# An antibody Fv against a DUF86 protein, one mutation at a time

The starting design is an antibody Fv of 223 residues, modelled against a largely helical surface of a bacterial DUF86 domain-containing protein.

Target: MPRDEAALLDAARFAQNIQDLMQGIDRHHFNSDLRTQSAILYQLTVLGEAVKRLSMEFRQRHLEIEWKAIAGLRDKVTHQYDQVDLDIVWETVQRDIPDFLEKLAPLLPPNPS

Starting design: VH: QVQLQESGPGLVKPSETLSLTCTVSGFPISIEHIHWVRQAPGKGLEWLGVIWSKGKATYNTPFTSRLTISVDTSKNQFSLKLSSVTAADTAVYYCARGFGMTMDHWGQGTLVTVSS VL: EIVLTQSPDFQSVTPKEKVTITCRASQSIEKLLHWYQQKPDQSPKLLIKHASSLHSGIPSRFSGSGSGTDFTLTINSLEAEDAATYYCQQYGSGLTTFGQGTKLEIK

Computed backbone of the complex, before any changes:
Amino acid sequence: MPRDEAALLDAARFAQNIQDLMQGIDRHHFNSDLRTQSAILYQLTVLGEAVKRLSMEFRQRHLEIEWKAIAGLRDKVTHQYDQVDLDIVWETVQRDIPDFLEKLAPLLPPNPS
Amino acid sequence: QVQLQESGPGLVKPSETLSLTCTVSGFPISIEHIHWVRQAPGKGLEWLGVIWSKGKATYNTPFTSRLTISVDTSKNQFSLKLSSVTAADTAVYYCARGFGMTMDHWGQGTLVTVSS
Amino acid sequence: EIVLTQSPDFQSVTPKEKVTITCRASQSIEKLLHWYQQKPDQSPKLLIKHASSLHSGIPSRFSGSGSGTDFTLTINSLEAEDAATYYCQQYGSGLTTFGQGTKLEIK
């Protein structure tokens, strides 16, 4: 379970980084901000890697989260031939990431004081 | 059991600063955001802004010059300060927990009246 | 600067009937819209996320639909406890805004 806890904390941190990067940014700004776009894509990659480190047993106990879908978010935003679809990235950040964090929150340990 | 509780003075004089505190419990605040929303008597909801647990805030455009939202994570407390208030700032003030822009738990609200 | 316009502002309703409330955005917000319910003297309560996803613990008589600029909240077989003011919220920009509200009262 310590490996699962570490992977959960990593997943939460990477998903939170996405929300921090996007706070206060509208669609127009996002579409023209290559630095933010690149940072989001990296966080989606490491988020998927963190989810894949969770044990099969842990994932089966928490089917309220679609673990395979979360692990595949980086691939979801890419068209054929590795072209990034900014419309899908925008939707992923605005919908899928907050939904994941909402479901993940009860599974996280309390913050140390 | 998620809980949010607003507190502050019920009466503020015009031109002074309105100061409120939101105390939160029952959830880890490392991944949640706290929104502030107000509602003038008989009127609709007005979003004021949001703060991440790391202290960065985003404000609704009309309030950028008068509003400060801050956090003290060691106390699980969020603060709102609205300067130079007028009667138009009389409202019930809510704090709410969010994941992004989804506000899934709200405090009871606290009425602040701006009057001489 | 996305403006949400709800319709109607007020509706007198009869229990067990189907009630429809609309929210129109001044520009496309895709499905990035939430619905809230506020009963008299209470805090707002999240009903519908992302235009159509029912929030946990909300009765199945509530449903949401729409995309782009036109959104609908539907109450199938209204109950007396559904008398409240309903607000839509957009999050299709870097800021969020609410509609002006739709008040439902029991006849």
């Amino acid at each position: 379970m310590p490996r699962d806890e570490a992977a959960l904390l990593d997943a939460a941190r990477f998903a939170q980084n996405i929300q921090d990067l996007m706070q206060g940014i509208d669609r127009h700004h996002f579409n023209s901000d290559l630095r933010t776009q690149s940072a989001i894509l990296y966080q989606l990659t490491v988020l998927g890697e963190a989810v894949k480190r969770l044990s099969m047993e842990f994932r089966q106990r928490h089917l309220e989260i679609e673990w395979k879908a979360i692990a595949g978010l980086r691939d979801k935003v890419t068209h054929q031939y590795d072209q990034v679809d900014l419309d899908i990235v925008w939707e992923t950040v605005q919908r899928d990431i907050p939904d994941f964090l909402e479901k993940l929150a009860p599974l996280l340990p309390p913050n140390p004081s | 059991q998620v809980q949010l509780q607003e507190s502050g003075p019920g009466l503020v004089k015009p031109s002074e600063t309105l100061s409120l505190t939101c105390t939160v419990s029952g959830f880890p605040i490392s991944i949640e955001h706290i929104h502030w929303v107000r509602q003038a008597p008989g009127k609709g909801l007005e979003w004021l802004g949001v703060i991440w647990s790391k202290g960065k805030a985003t404000y609704n455009t009309p309030f950028t010059s008068r509003l400060t939202i801050s956090v003290d994570t060691s106390k699980n407390q969020f603060s709102l300060k609205l300067s130079s208030v007028t009667a138009a700032d009389t409202a019930v003030y809510y704090c709410a927990r969010g994941f992004g822009m989804t506000m899934d738990h709200w405090g009871q609200g606290t009425l602040v009246t701006v009057s001489s | 600067e996305i403006v949400l316009t709800q319709s109607p502002d007020f509706q007198s309703v009869t229990p067990k009937e189907k009630v429809t409330i609309t929210c129109r955005a001044s520009q496309s917000i895709e499905k990035l819209l939430h619905w809230y319910q506020q009963k008299p003297d209470q805090s707002p309560k999240l009903l519908i996320k992302h235009a159509s996803s029912l929030h946990s613990g909300i009765p199945s008589r509530f449903s949401g639909s729409g995309s782009g600029t036109d959104f609908t909240l539907t109450i199938n077989s209204l109950e007396a406890e559904d008398a409240a003011t309903y607000y839509c919220q957009q999050y299709g920009s870097g800021l969020t805004t609410f509609g002006q509200g739709t008040k439902l009262e029991i006849k």

Numbering runs sequentially along each chain. Binder residues carry VH or VL, and unprefixed residues belong to the target.

In CDR-H3, VH F99 rests against P98, L101, E102 and A105, the backbone of VH G100 hydrogen-bonds to Q19, and VH D104 lies near the similarly charged E102. VH I31 touches A105, VH W52 covers Q23, and VH K54 forms a salt bridge with D20. VL E30 pairs with R27 and VL K49 with E102, while VL L32 and VL Y91 meet Q94, and VL H50 contacts R95 and D99.

All structures and outcomes here are computed predictions, not measurements. Each trial mutates the baseline, the best design up to that point.

## 1. VH F99K

Lysine replaces the CDR-H3 ring lying against P98, L101, E102 and A105. The predicted interface is far worse than the baseline's. No reliable pose emerges, but a long, charged side chain is probably costly to bury on this partly nonpolar patch.

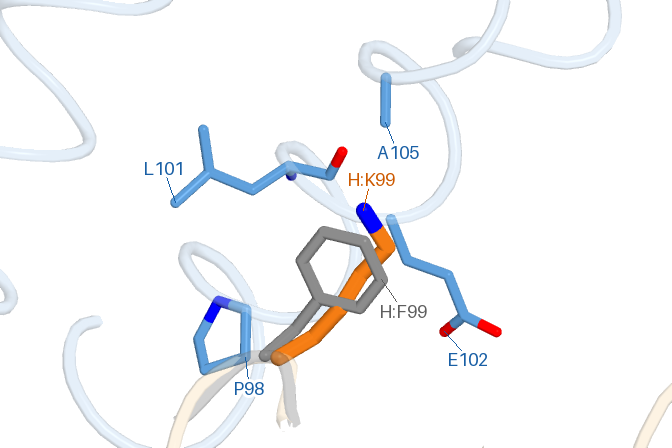
VH F99K overlaid on the baseline pose, with the old side chain gray, the new one orange, and target P98, L101, E102 and A105 blue. Each close-up shows one of several predicted models, with close polar atoms joined by dashes; the description keeps to bonds found in a majority of the models.

## 2. VL K49E

This framework mutation reverses the charge of the lysine paired with E102. It tends to worsen predicted binding greatly. The variant cannot be placed with confidence, though repulsion from E102 and nearby D99 is a plausible cause.

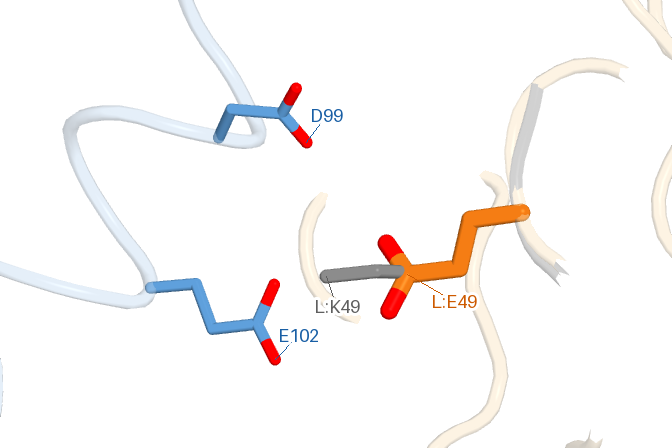
VL K49E overlaid on the baseline pose, beside target D99 and E102.

## 3. VH W52N

In CDR-H2, a small amide replaces the bulky indole covering Q23. The variant is predicted to bind far better and becomes the baseline. VH N52 hydrogen-bonds to Q23 and sits against D20, suggesting that a compact polar group fits this polar surface better. CDR-H1 may contribute too: VH F27 and VH I29 gain backbone hydrogen bonds to N111, and VH P28 meets L108.

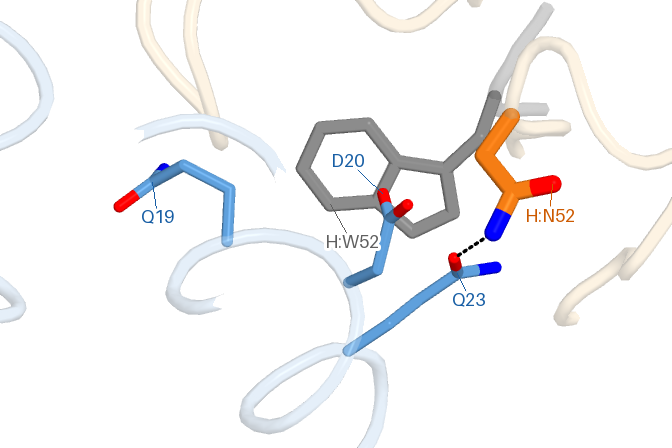
VH W52N with target Q19, D20 and Q23.

## 4. VH G26R

Arginine replaces a CDR-H1 glycine that only grazes P110. The modelled interface is about equal to the baseline's, so glycine stays. Arginine finds no lasting partner, and the hydrogen bonds from VH I29 to N111 and VH N52 to Q23 disappear at little apparent cost.

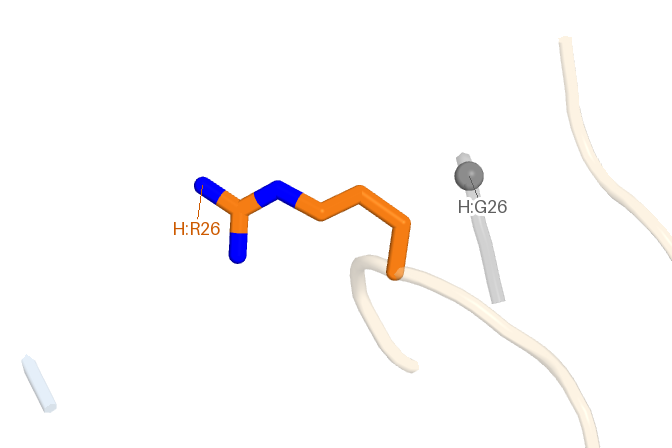
VH G26R, with the old binder overlaid on the new pose and no target residue close enough to draw.

## 5. VH K56Q

This CDR-H2 lysine makes a backbone hydrogen bond to Q23. Consider glutamine in its place, which tends to leave predicted binding alone. The bond persists, presumably because it does not depend on the side chain.

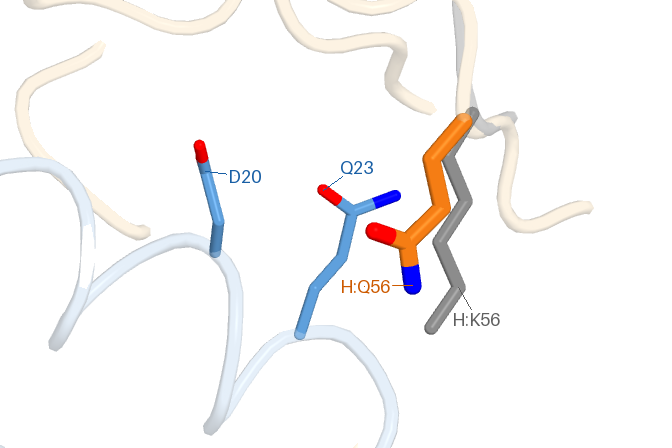
VH K56Q with target D20 and Q23.

## 6. VL K49Y

Tyrosine replaces the framework lysine bridging to E102. The variant is expected to bind about the same. Tyrosine leans on D99 and hydrogen-bonds to it, while VH I31 leaves A105. The new contacts may offset the lost salt bridge, so a positive charge seems optional here.

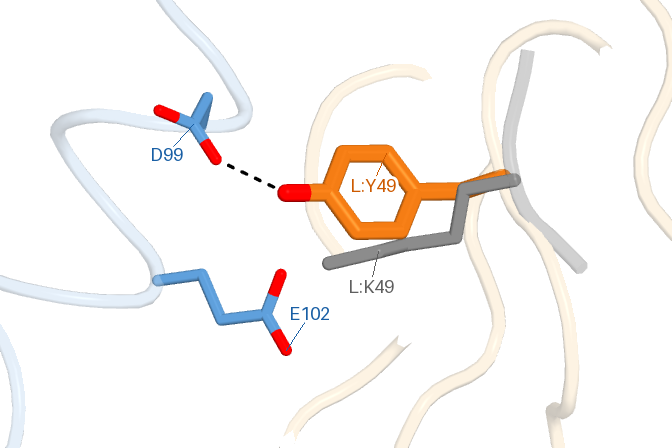
VL K49Y with target D99 and E102.

## 7. VL H55N

Asparagine replaces the CDR-L2 histidine that hydrogen-bonds to E102. The computed interface is worse than the baseline's. Asparagine holds no stable contact with the target, probably because it is too short to reach the carboxylate.

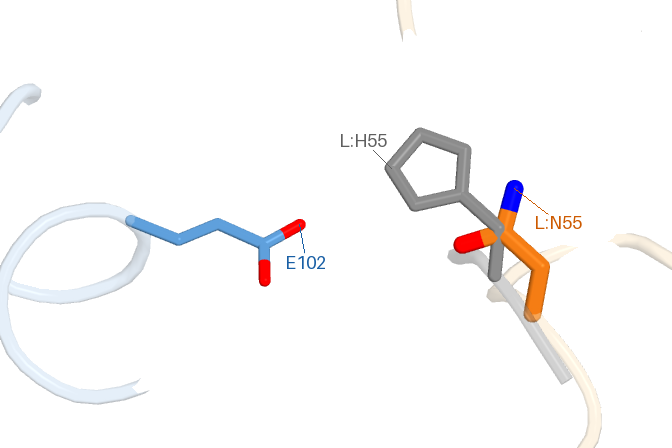
VL H55N with target E102.

## 8. VH F99L

The CDR-H3 phenylalanine still spans P98, L101, E102 and A105. Consider leucine there, which tends to weaken predicted binding. It reaches only L101 and E102, and VH I31 loses A105 and L108, although VL H50 gains Q94 and VH D104 no longer crowds E102. Leucine seemingly gives up surface contact without offering a hydrogen bond in return.

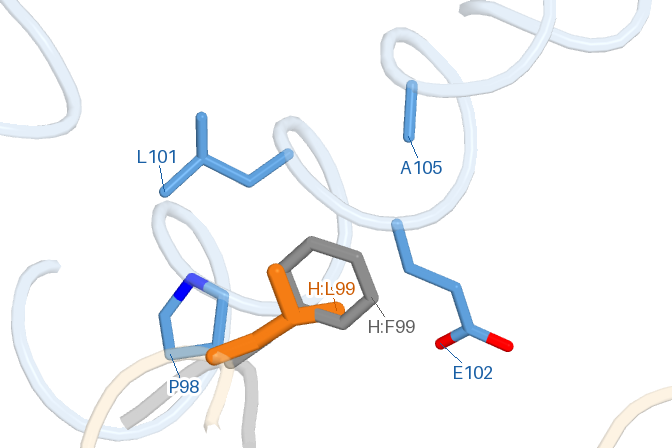
VH F99L with target P98, L101, E102 and A105.

## 9. VH D104L

Leucine replaces the CDR-H3 aspartate whose negative charge lies near E102. This variant is predicted to bind much as the baseline does. Leucine rests on E102, and hydrogen bonds reshuffle: VH H33 switches from Q16 to Q23, VH N52 switches from Q23 to D20, and VL H50 gains one to D99. Either the repulsion is mild or the rearrangement may cancel the relief.

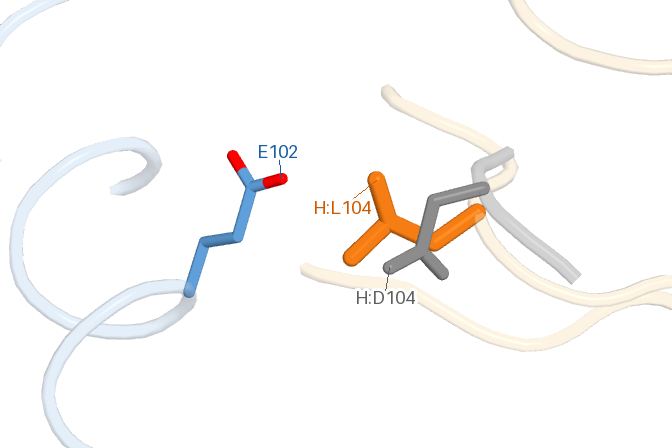
VH D104L with target E102.

## 10. VH F99N

Asparagine replaces the CDR-H3 ring on P98, L101, E102 and A105. The predicted interface is better than the baseline's, and the mutation is carried forward. VH N99 still touches P98 and hydrogen-bonds to both its backbone and Q19. VL H50 gains Q94, while VH I31 loses A12, A105 and L108. Well-placed hydrogen bonds apparently outweigh the lost nonpolar contact: a site occupied by a ring need not require one.

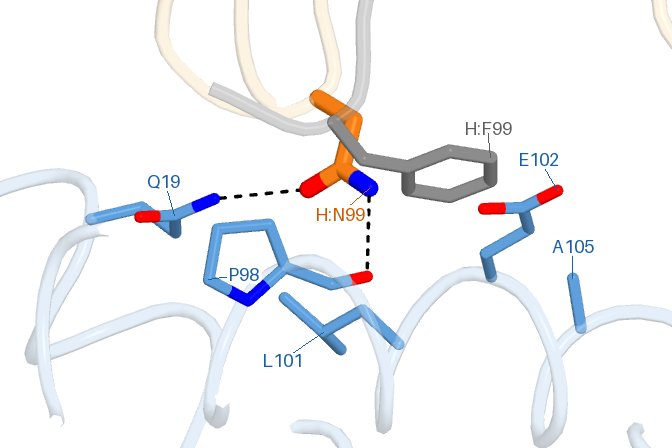
VH F99N with target Q19, P98, L101, E102 and A105.

## 11. VH T102R

This CDR-H3 threonine has no consistent contact with the target. Consider arginine, which tends to improve predicted binding and joins the baseline. It forms salt bridges with D99 and E102, lies along P98 and hydrogen-bonds to the R95 backbone. Its reach and positive charge likely suit the acidic patch enough to cover the loss of the bond from VL H55 to E102.

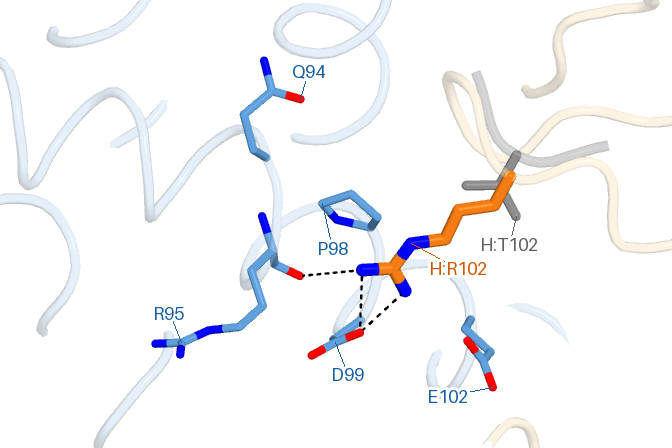
VH T102R with target R95, P98, D99 and E102.

## 12. VH F27N

Asparagine replaces a CDR-H1 phenylalanine that brushes N111. The variant is expected to bind about the same. VH N27 and VH I29 make backbone-to-backbone bonds with N111 and P109 respectively, VH P28 meets A105, and VH S30 meets A12, while VH I31 loses Q16. Added contacts at this edge seem to be worth little.

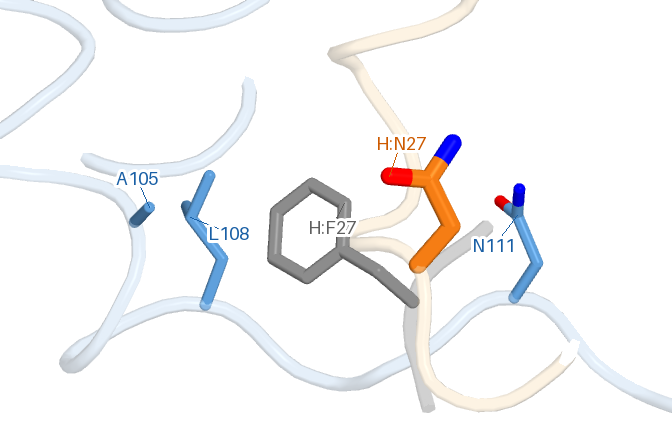
VH F27N with target A105, L108 and N111.

## 13. VH R102H

Histidine replaces the CDR-H3 arginine engaging R95, P98, D99 and E102. The modelled interface is worse than the baseline's, so arginine stays. Histidine keeps only P98, VH N99 loses its hydrogen bonds, VL H50 leaves Q94, and VH D104 again approaches E102. VH I31 does gain L101 and A105, but a shorter, mostly neutral side chain probably cannot secure the acidic patch.

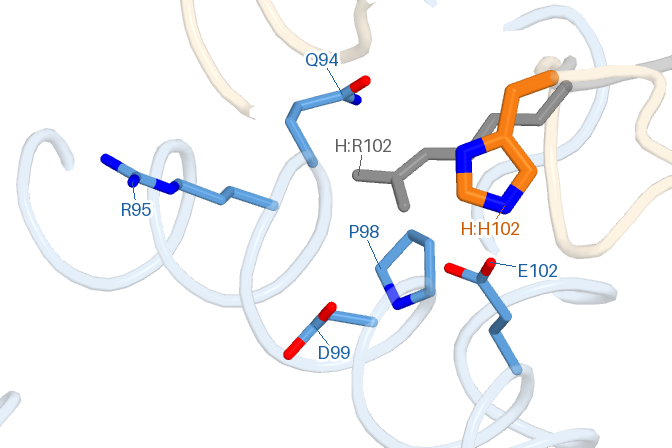
VH R102H with target R95, P98, D99 and E102.

## 14. VH P28L

This CDR-H1 proline now makes only glancing contact with N111. Consider leucine, which tends to leave computed binding unchanged. It settles against L108, a nonpolar contact perhaps too peripheral to matter.

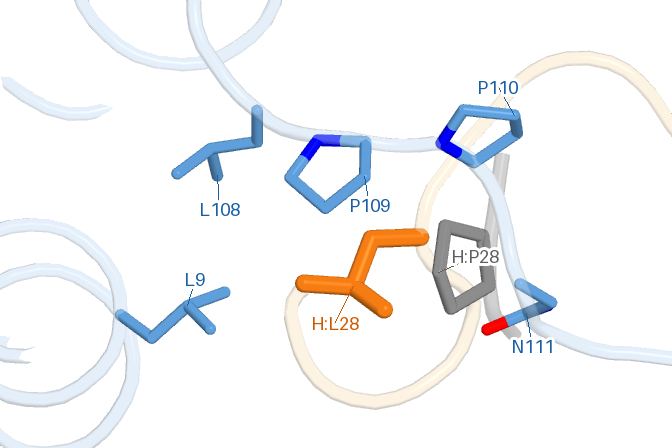
VH P28L with target L9, L108, P109, P110 and N111.

## 15. VH E32Y

Tyrosine replaces a CDR-H1 glutamate that skims Q16. The variant is predicted to bind better and becomes the baseline. Tyrosine only grazes Q16 and A105, while neighbouring VH H33 gains contact with Q23. These contacts hardly explain the result, though removing a negative charge facing a rather acidic site may help.

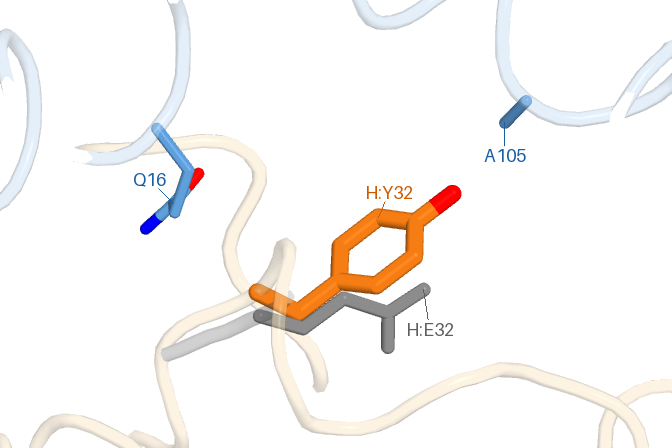
VH E32Y with target Q16 and A105.

## 16. VL Y91Q

Glutamine replaces a CDR-L3 tyrosine that now scarcely reaches Q94. The predicted interface is about level with the baseline's. Glutamine hydrogen-bonds to Q94, and VH R102 trades its E102 salt bridge for a bond to the Q94 backbone. The gains and the loss plausibly cancel.

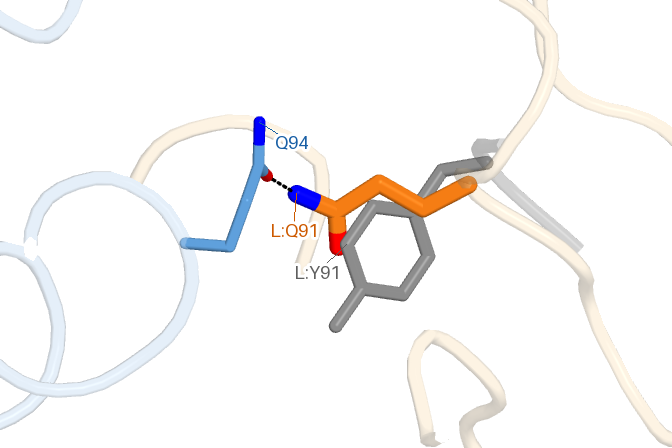
VL Y91Q with target Q94.

## 17. VL S93K

This CDR-L3 serine lies just within reach of D26. Consider lysine, which tends to leave predicted binding where it is. It also merely brushes D26 and forms no salt bridge, perhaps because both charges remain surrounded by water.

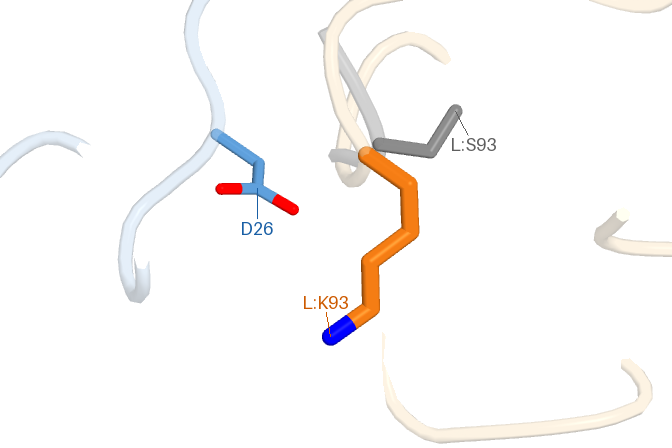
VL S93K with target D26.

## The final design

The best design is the baseline from trial 15, carrying VH E32Y, VH W52N, VH F99N and VH T102R with VL unchanged. It is predicted to bind far better than the start, and its interface is modelled with confidence.

Final design: VH: QVQLQESGPGLVKPSETLSLTCTVSGFPISIYHIHWVRQAPGKGLEWLGVINSKGKATYNTPFTSRLTISVDTSKNQFSLKLSSVTAADTAVYYCARGNGMRMDHWGQGTLVTVSS VL: EIVLTQSPDFQSVTPKEKVTITCRASQSIEKLLHWYQQKPDQSPKLLIKHASSLHSGIPSRFSGSGSGTDFTLTINSLEAEDAATYYCQQYGSGLTTFGQGTKLEIK

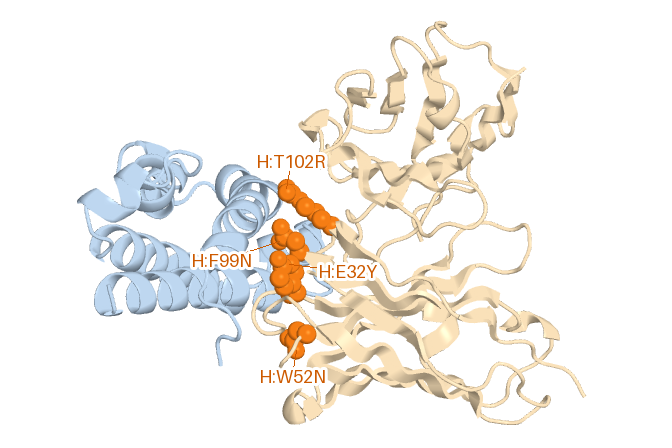
The final complex, with the target pale blue, the binder pale orange, and side chains that differ from the start as orange spheres.

## What this target wants

The predictions favor compact hydrogen-bonding side chains against Q16, Q19, D20 and Q23. Asparagine at VH 52 works here alongside VH H33, VH T58 and the backbone at VH 56, while asparagine at VH 99 links Q19 to the P98 backbone. At VH 32, tyrosine is preferred to glutamate, for uncertain reasons.

At D99 and E102, they favor long, positive or hydrogen-donating side chains: arginine at VH 102 and either lysine or tyrosine at VL 49. VL E30, VL L32 and VL H50 extend the interface to R27 and the helical stretch from W90 to R95, though no trial tests them. Mutations at VH 26 to 28, VL 91 and VL 93 make little difference.

The predictions argue most strongly against glutamate at VL 49, lysine at VH 99 and bulky tryptophan at VH 52. They also disfavor smaller side chains that surrender contacts without making their own, as with leucine at VH 99, histidine at VH 102 and asparagine at VL 55, the last tested while VL H55 still bonds to E102.